# Mutating a minibinder against Csm2

The target was the CRISPR system Cms protein Csm2 from Deinococci.

Target sequence: MKEYFQDAAKGLLKPHLFDEEAQRDAKKLLSAQVTRVQVRRYFGEVRALQARFHSEKSRSGAEAFARIQPYLGLLKAKAHYGRRNNSKTNDMVTFSEFMNQCIDGVHDDKGFEAMVKYLEAVVAYFMPEAKEGR

Starting binder sequence: SEEEEYNRKVALKSLEMLIEESKDDPEMEKSFKKLYELAEDEKVPISASVVIALNRIMLLYVWGDDEEDDKKAKEEVKSLLELLEEVRKKN

Every structure and effect on binding described here was computed, not measured.

## Helix 3 and its neighbour, helix 1

The first mutant, p.Val50Thr, replaced a binder valine in helix 3 that had no steady contact with Csm2. It ranked about level with the starting design, which was kept. Threonine made no steady contact either, which probably explained the indifference.

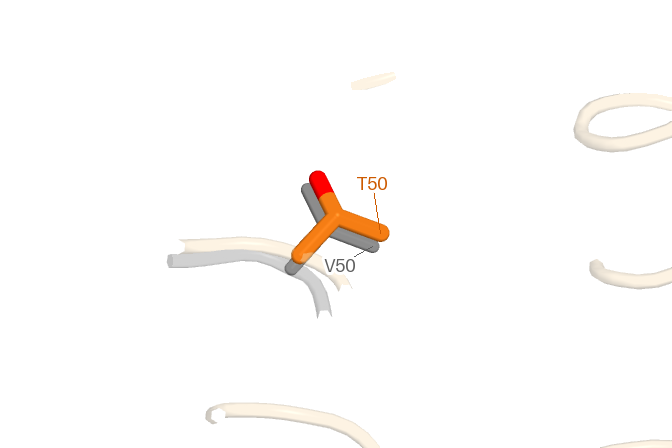
The site of p.Val50Thr, with the old side chain gray, the new one orange and no target residue (blue in other close-ups) near enough to draw. Dashes in these pictures mark polar contacts in a single prediction; a bond that most other predictions lack is treated as absent in the text.

Further along helix 3, p.Met58Tyr changed another residue without a steady partner. Predicted affinity rose, making this the best design so far. Tyr58 only grazed target Arg40 and Met127, but binder Lys13 gained a salt bridge to target Glu129, Met17 reached target Pro128, and Trp63 reached target Phe43. The ring may have helped seat both helices.

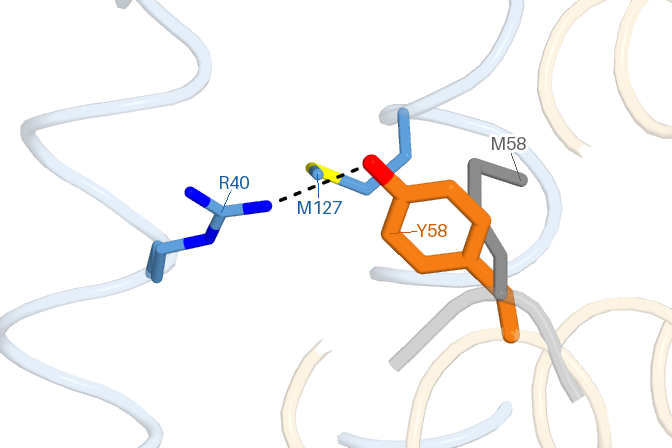
p.Met58Tyr beside target Arg40 and Met127.

In helix 1, p.Lys13Gln altered the lysine that lay against target Pro128 and paired with Glu129. The mutant ranked lower and was dropped. Glutamine merely brushed both residues, and binder Ser14 lost its packing on Pro128. Losing the charge pair probably outweighed a new hydrogen bond from binder Glu3 to target Gln23.

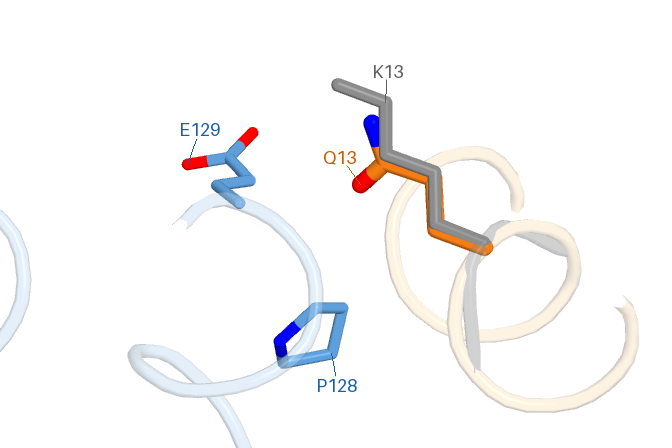
p.Lys13Gln beside target Pro128 and Glu129.

## The surface around target Ala124 and Tyr125

Binder Asn55, in helix 3, rested on target Val123 and Ala124. With p.Asn55Leu, the design was expected to be a much weaker binder. Leucine kept both contacts and added target Glu120, but its branched, nonpolar tip may have crowded the site beside that carboxylate.

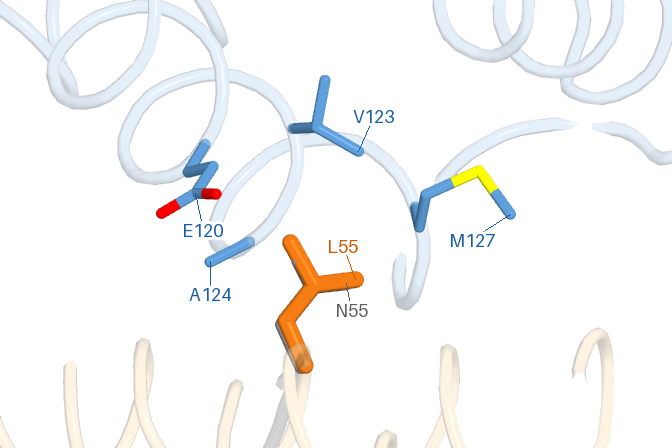
p.Asn55Leu with target Glu120, Val123, Ala124 and Met127.

The same asparagine on Val123 and Ala124 was replaced in p.Asn55Ser. Predicted affinity hardly moved, so asparagine stayed. Serine packed only on target Ala124, suggesting that the amide and its reach to Val123 were dispensable.

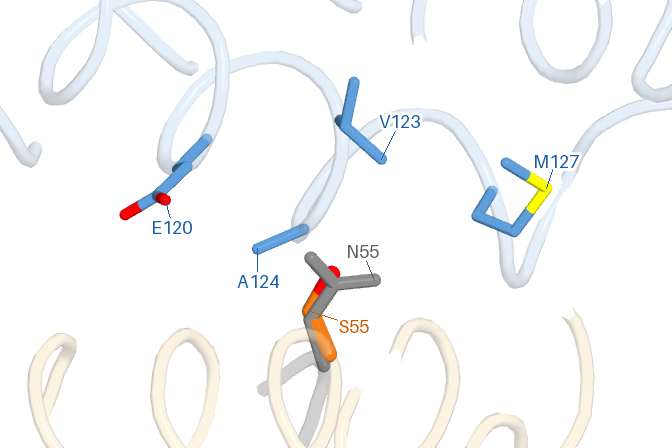
p.Asn55Ser with target Glu120, Val123, Ala124 and Met127.

In helix 1, p.Val10Phe enlarged a residue nestled against target Tyr125 and Pro128. This was predicted to weaken binding greatly. The ring touched both and also target Glu129, while binder Tyr6 lost its hydrogen bond to Glu129 and Ser14 its packing on Pro128. Phenylalanine was probably too bulky for the helix to sit properly.

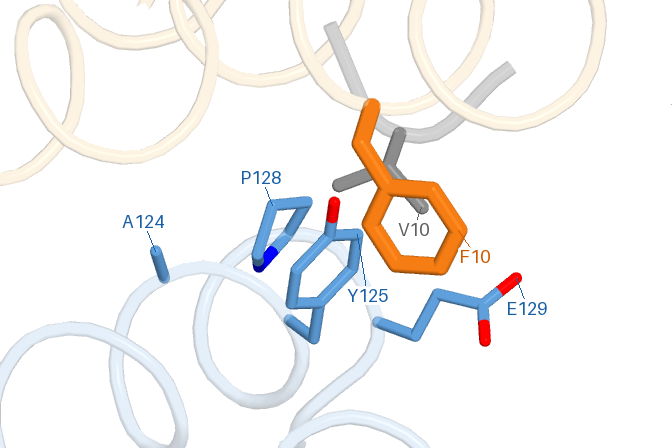
p.Val10Phe with target Ala124, Tyr125, Pro128 and Glu129.

Binder Val51 packed from helix 3 onto target Ala124 and Tyr125. The p.Val51Thr mutant ranked far lower, and its placement on the target was uncertain. Threonine has nearly the shape of valine, so the likely cost was a hydroxyl in a spot suited to a methyl group.

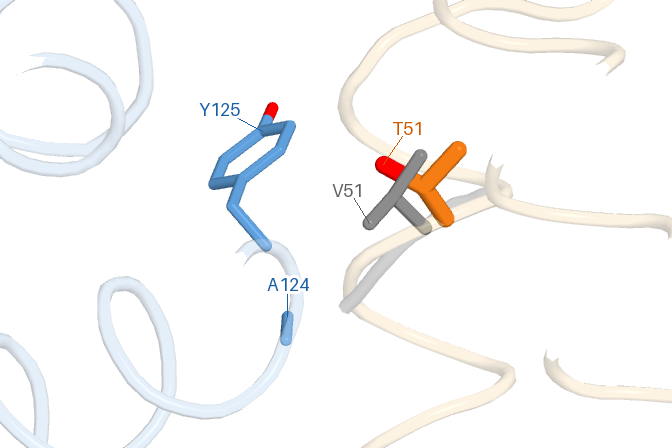
p.Val51Thr beside target Ala124 and Tyr125.

A turn earlier, p.Ala48Glu replaced an alanine that lay against Asp19 in a target loop. Predicted affinity fell sharply, and no reliable binding arrangement emerged. A longer, negative side chain facing an aspartate could have caused both crowding and repulsion.

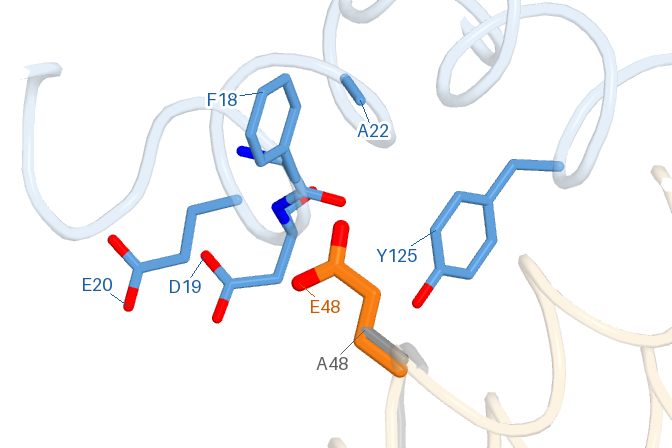
p.Ala48Glu laid onto the earlier design's pose, with target Phe18, Asp19, Glu20, Ala22 and Tyr125.

Next, p.Tyr58Ser removed the binder ring that skimmed target Arg40 and Met127. The mutant was expected to be a far weaker binder. Serine had no steady partner, binder Met17 lost target Arg36 and Pro128, and binder Trp63 lost target Phe43. As with the change from methionine, the ring seemed to act by supporting other contacts.

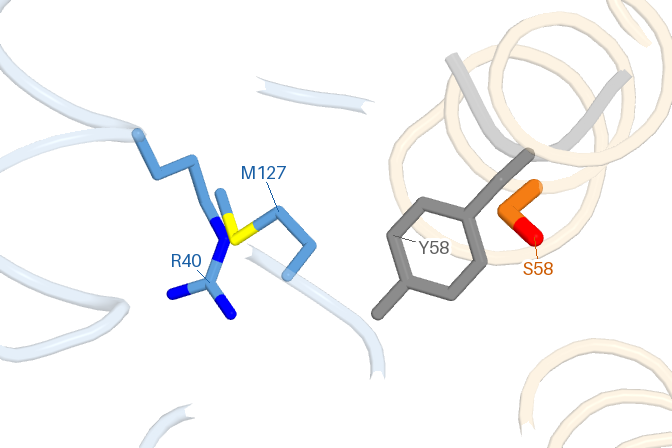
p.Tyr58Ser beside target Arg40 and Met127.

With p.Val10Glu, a charge replaced the binder valine on target Tyr125 and Pro128. The design ranked much lower and could not be placed with confidence. A carboxylate probably suited neither those rings nor nearby target Glu129. Together with phenylalanine, it pointed to a site needing something compact and nonpolar.

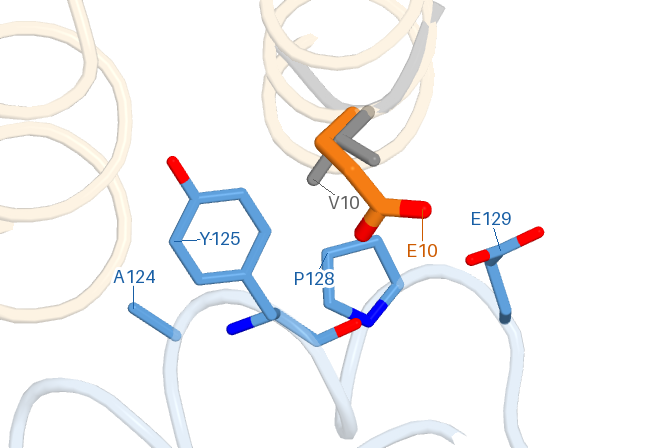
p.Val10Glu laid onto the earlier design's pose, with target Ala124, Tyr125, Pro128 and Glu129.

The mutation p.Val51Leu lengthened the binder side chain resting on target Ala124 and Tyr125. It was predicted to weaken binding severely, leaving the docking geometry in doubt. Since leucine is hydrophobic and threonine matches valine in size, this site apparently required both the right shape and the right chemistry.

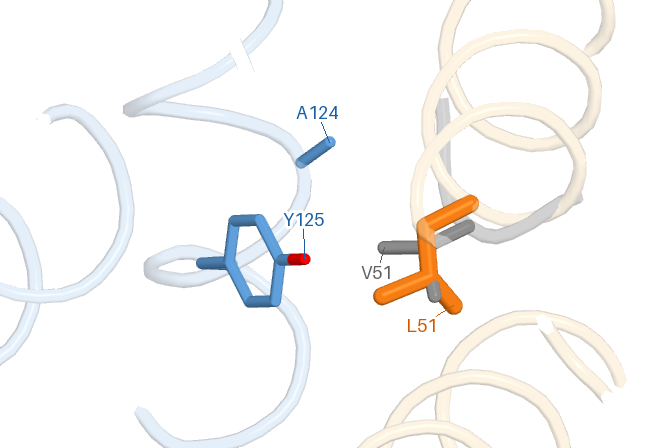
p.Val51Leu beside target Ala124 and Tyr125.

## The Phe43 patch and the interface rim

Binder Leu59, in helix 3, lay on target Phe43. The p.Leu59Ile mutant ranked higher and became the best design so far, retaining Tyr58. Isoleucine kept Phe43 and also reached target Arg47. Branching closer to the backbone may have fitted this patch better without sacrificing hydrophobicity.

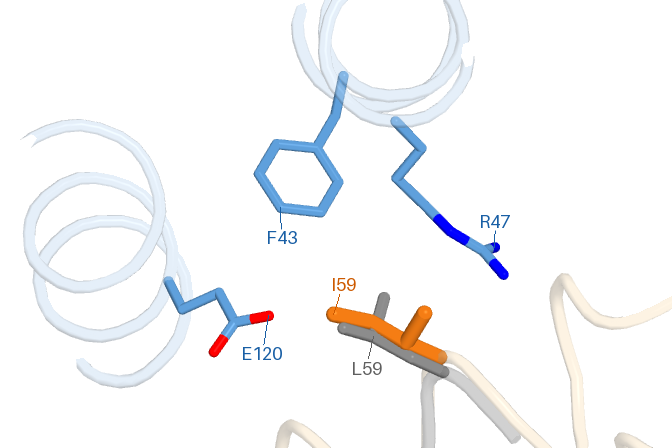
p.Leu59Ile with target Phe43, Arg47 and Glu120.

In helix 1, p.Glu20Asp shortened a binder residue with no lasting target contact. Predicted affinity was essentially unchanged, and the mutation was not kept. Aspartate preserved the charge and likewise found no partner, so the interface probably felt little difference.

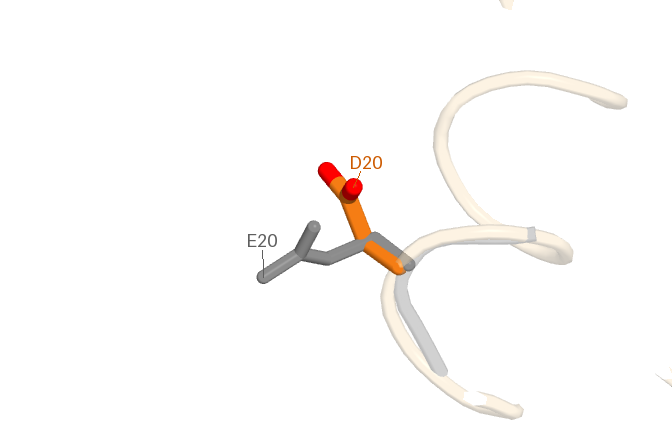
The site of p.Glu20Asp, with no target residue close enough to draw.

## Helix 3 opposite target Val123 and Ala124

The mutation p.Asn55Gly removed the binder side chain that packed on target Val123 and Ala124. The result was expected to be a stronger binder and became the best design so far. Gly55 scarcely met Ala124, but binder Ile52 gained target Phe18, Tyr58 settled on Met127, and Ile59 traded Arg47 for Val123. Glycine usually destabilizes helices, yet here it may have allowed a closer approach that even serine did not.

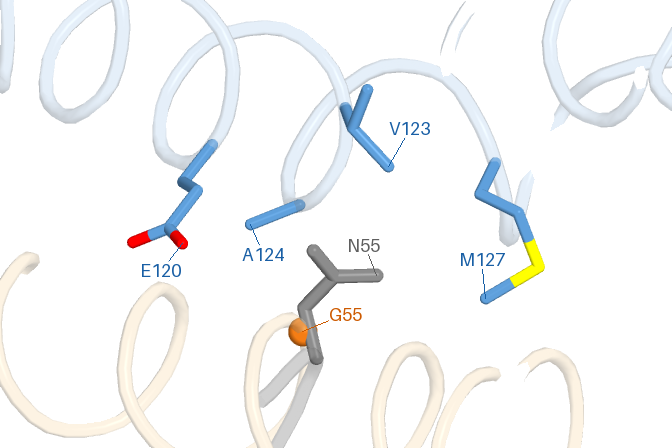
p.Asn55Gly with target Glu120, Val123, Ala124 and Met127.

Then p.Gly55Arg put a long, charged side chain where glycine had lightly touched target Ala124. Predicted affinity fell steeply, with no trustworthy model of the complex, so glycine stayed. Although target Glu120 offered an opposite charge nearby, arginine, like leucine, probably lacked room.

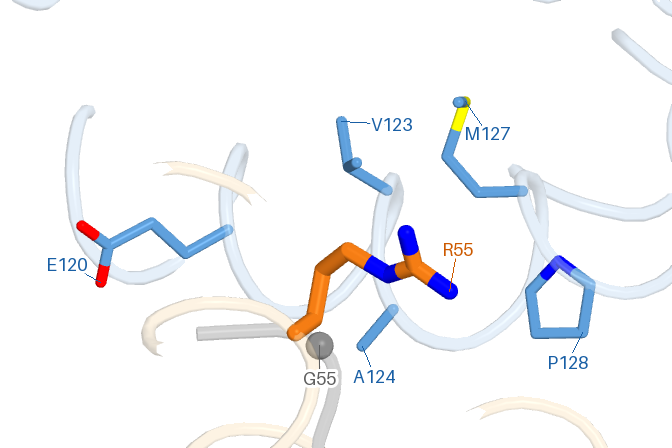
p.Gly55Arg with target Glu120, Val123, Ala124, Met127 and Pro128.

## Along helix 1

Binder Ser14 made only glancing contact with target Ala124 and Pro128. The p.Ser14Trp mutant ranked about the same and was set aside. Tryptophan hydrogen-bonded to the Ala124 backbone and packed on Ala124, Met127 and Pro128. However, binder Met17 lost the latter two and Tyr6 lost target Lys27, so gains and losses may have cancelled.

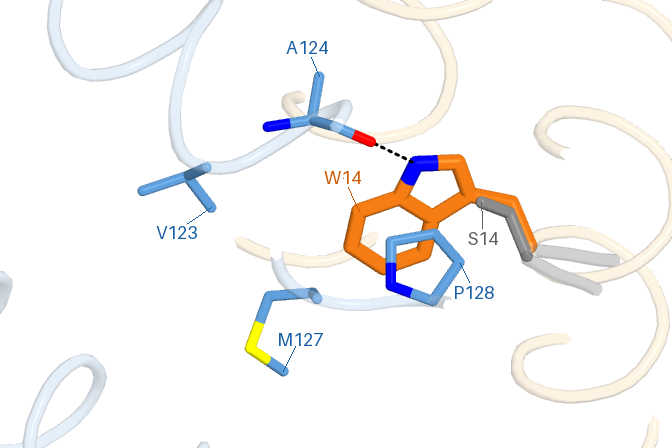
p.Ser14Trp with target Val123, Ala124, Met127 and Pro128.

Near the binder's N-terminus, p.Glu3Arg reversed a negative charge lying close to target Asp19. It was predicted to leave binding much as it was, and was not adopted. Arginine formed salt bridges with target Asp19 and Glu20, so the contacts did not explain the lack of gain. Exposed charge pairs often contribute little.

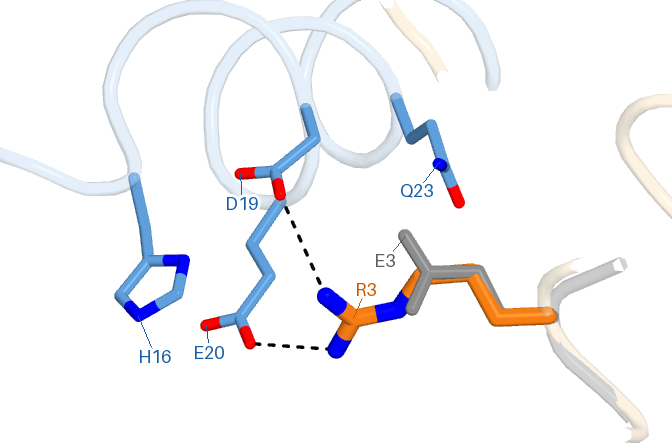
p.Glu3Arg with target His16, Asp19, Glu20 and Gln23.

The mutation p.Met17Val shortened a binder residue spanning target Arg36, Met127 and Pro128. Predicted affinity held roughly steady, and methionine was retained. Valine kept only Met127, while binder Tyr6 lost its hydrogen bond to target Glu129 and Val10 its packing on Pro128. Why these losses cost so little was unclear.

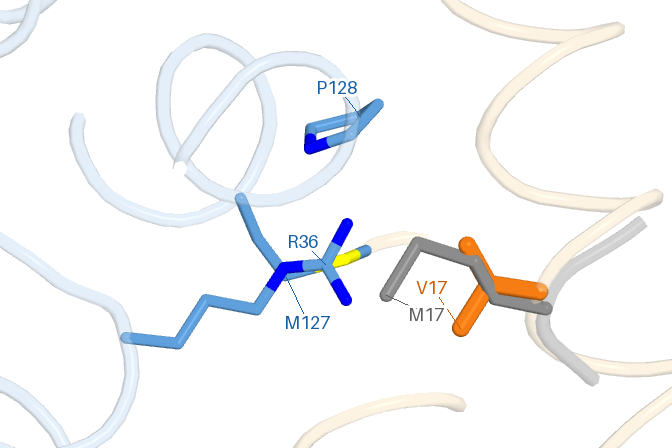
p.Met17Val with target Arg36, Met127 and Pro128.

## What Csm2 wants from a binder

The best design overall carried p.Asn55Gly + p.Met58Tyr + p.Leu59Ile. It ranked far higher than the starting design, with a confidently predicted interface.

Final binder sequence: SEEEEYNRKVALKSLEMLIEESKDDPEMEKSFKKLYELAEDEKVPISASVVIALGRIYILYVWGDDEEDDKKAKEEVKSLLELLEEVRKKN

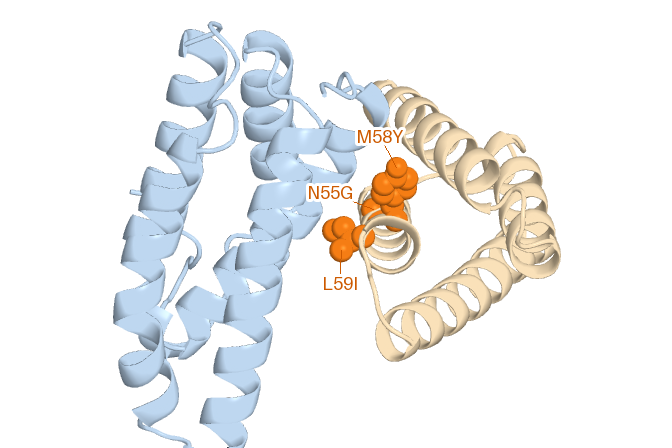
The final complex, with the target pale blue, the binder pale orange and the side chains that differ from the start as orange spheres.

The predictions favored a close, largely nonpolar fit against the target helix bearing Val123, Ala124, Tyr125, Met127 and Pro128. On the binder, that meant valines at 10 and 51, alanine at 48 beside target Asp19, and very little bulk at 55, ideally glycine. Tyrosine was preferred at 58, against target Met127, and isoleucine at 59, against target Phe43 and Val123. Lysine was favored over glutamine at 13, near target Glu129.

The final model also placed binder Tyr6 on target Tyr125, Ile52 on Phe18 and Trp63 on Phe43, with salt bridges from binder Lys9, Arg56 and Asp69 to target Glu129, Glu120 and Arg47, respectively. None of those binder positions was mutated, so their importance remained untested.

Binder positions 3, 14, 17, 20 and 50 tolerated the substitutions tried, without a predicted gain. The predictions argued against larger or polar replacements for the two valines, glutamate at 48, bulky residues at 55, and a small residue at 58.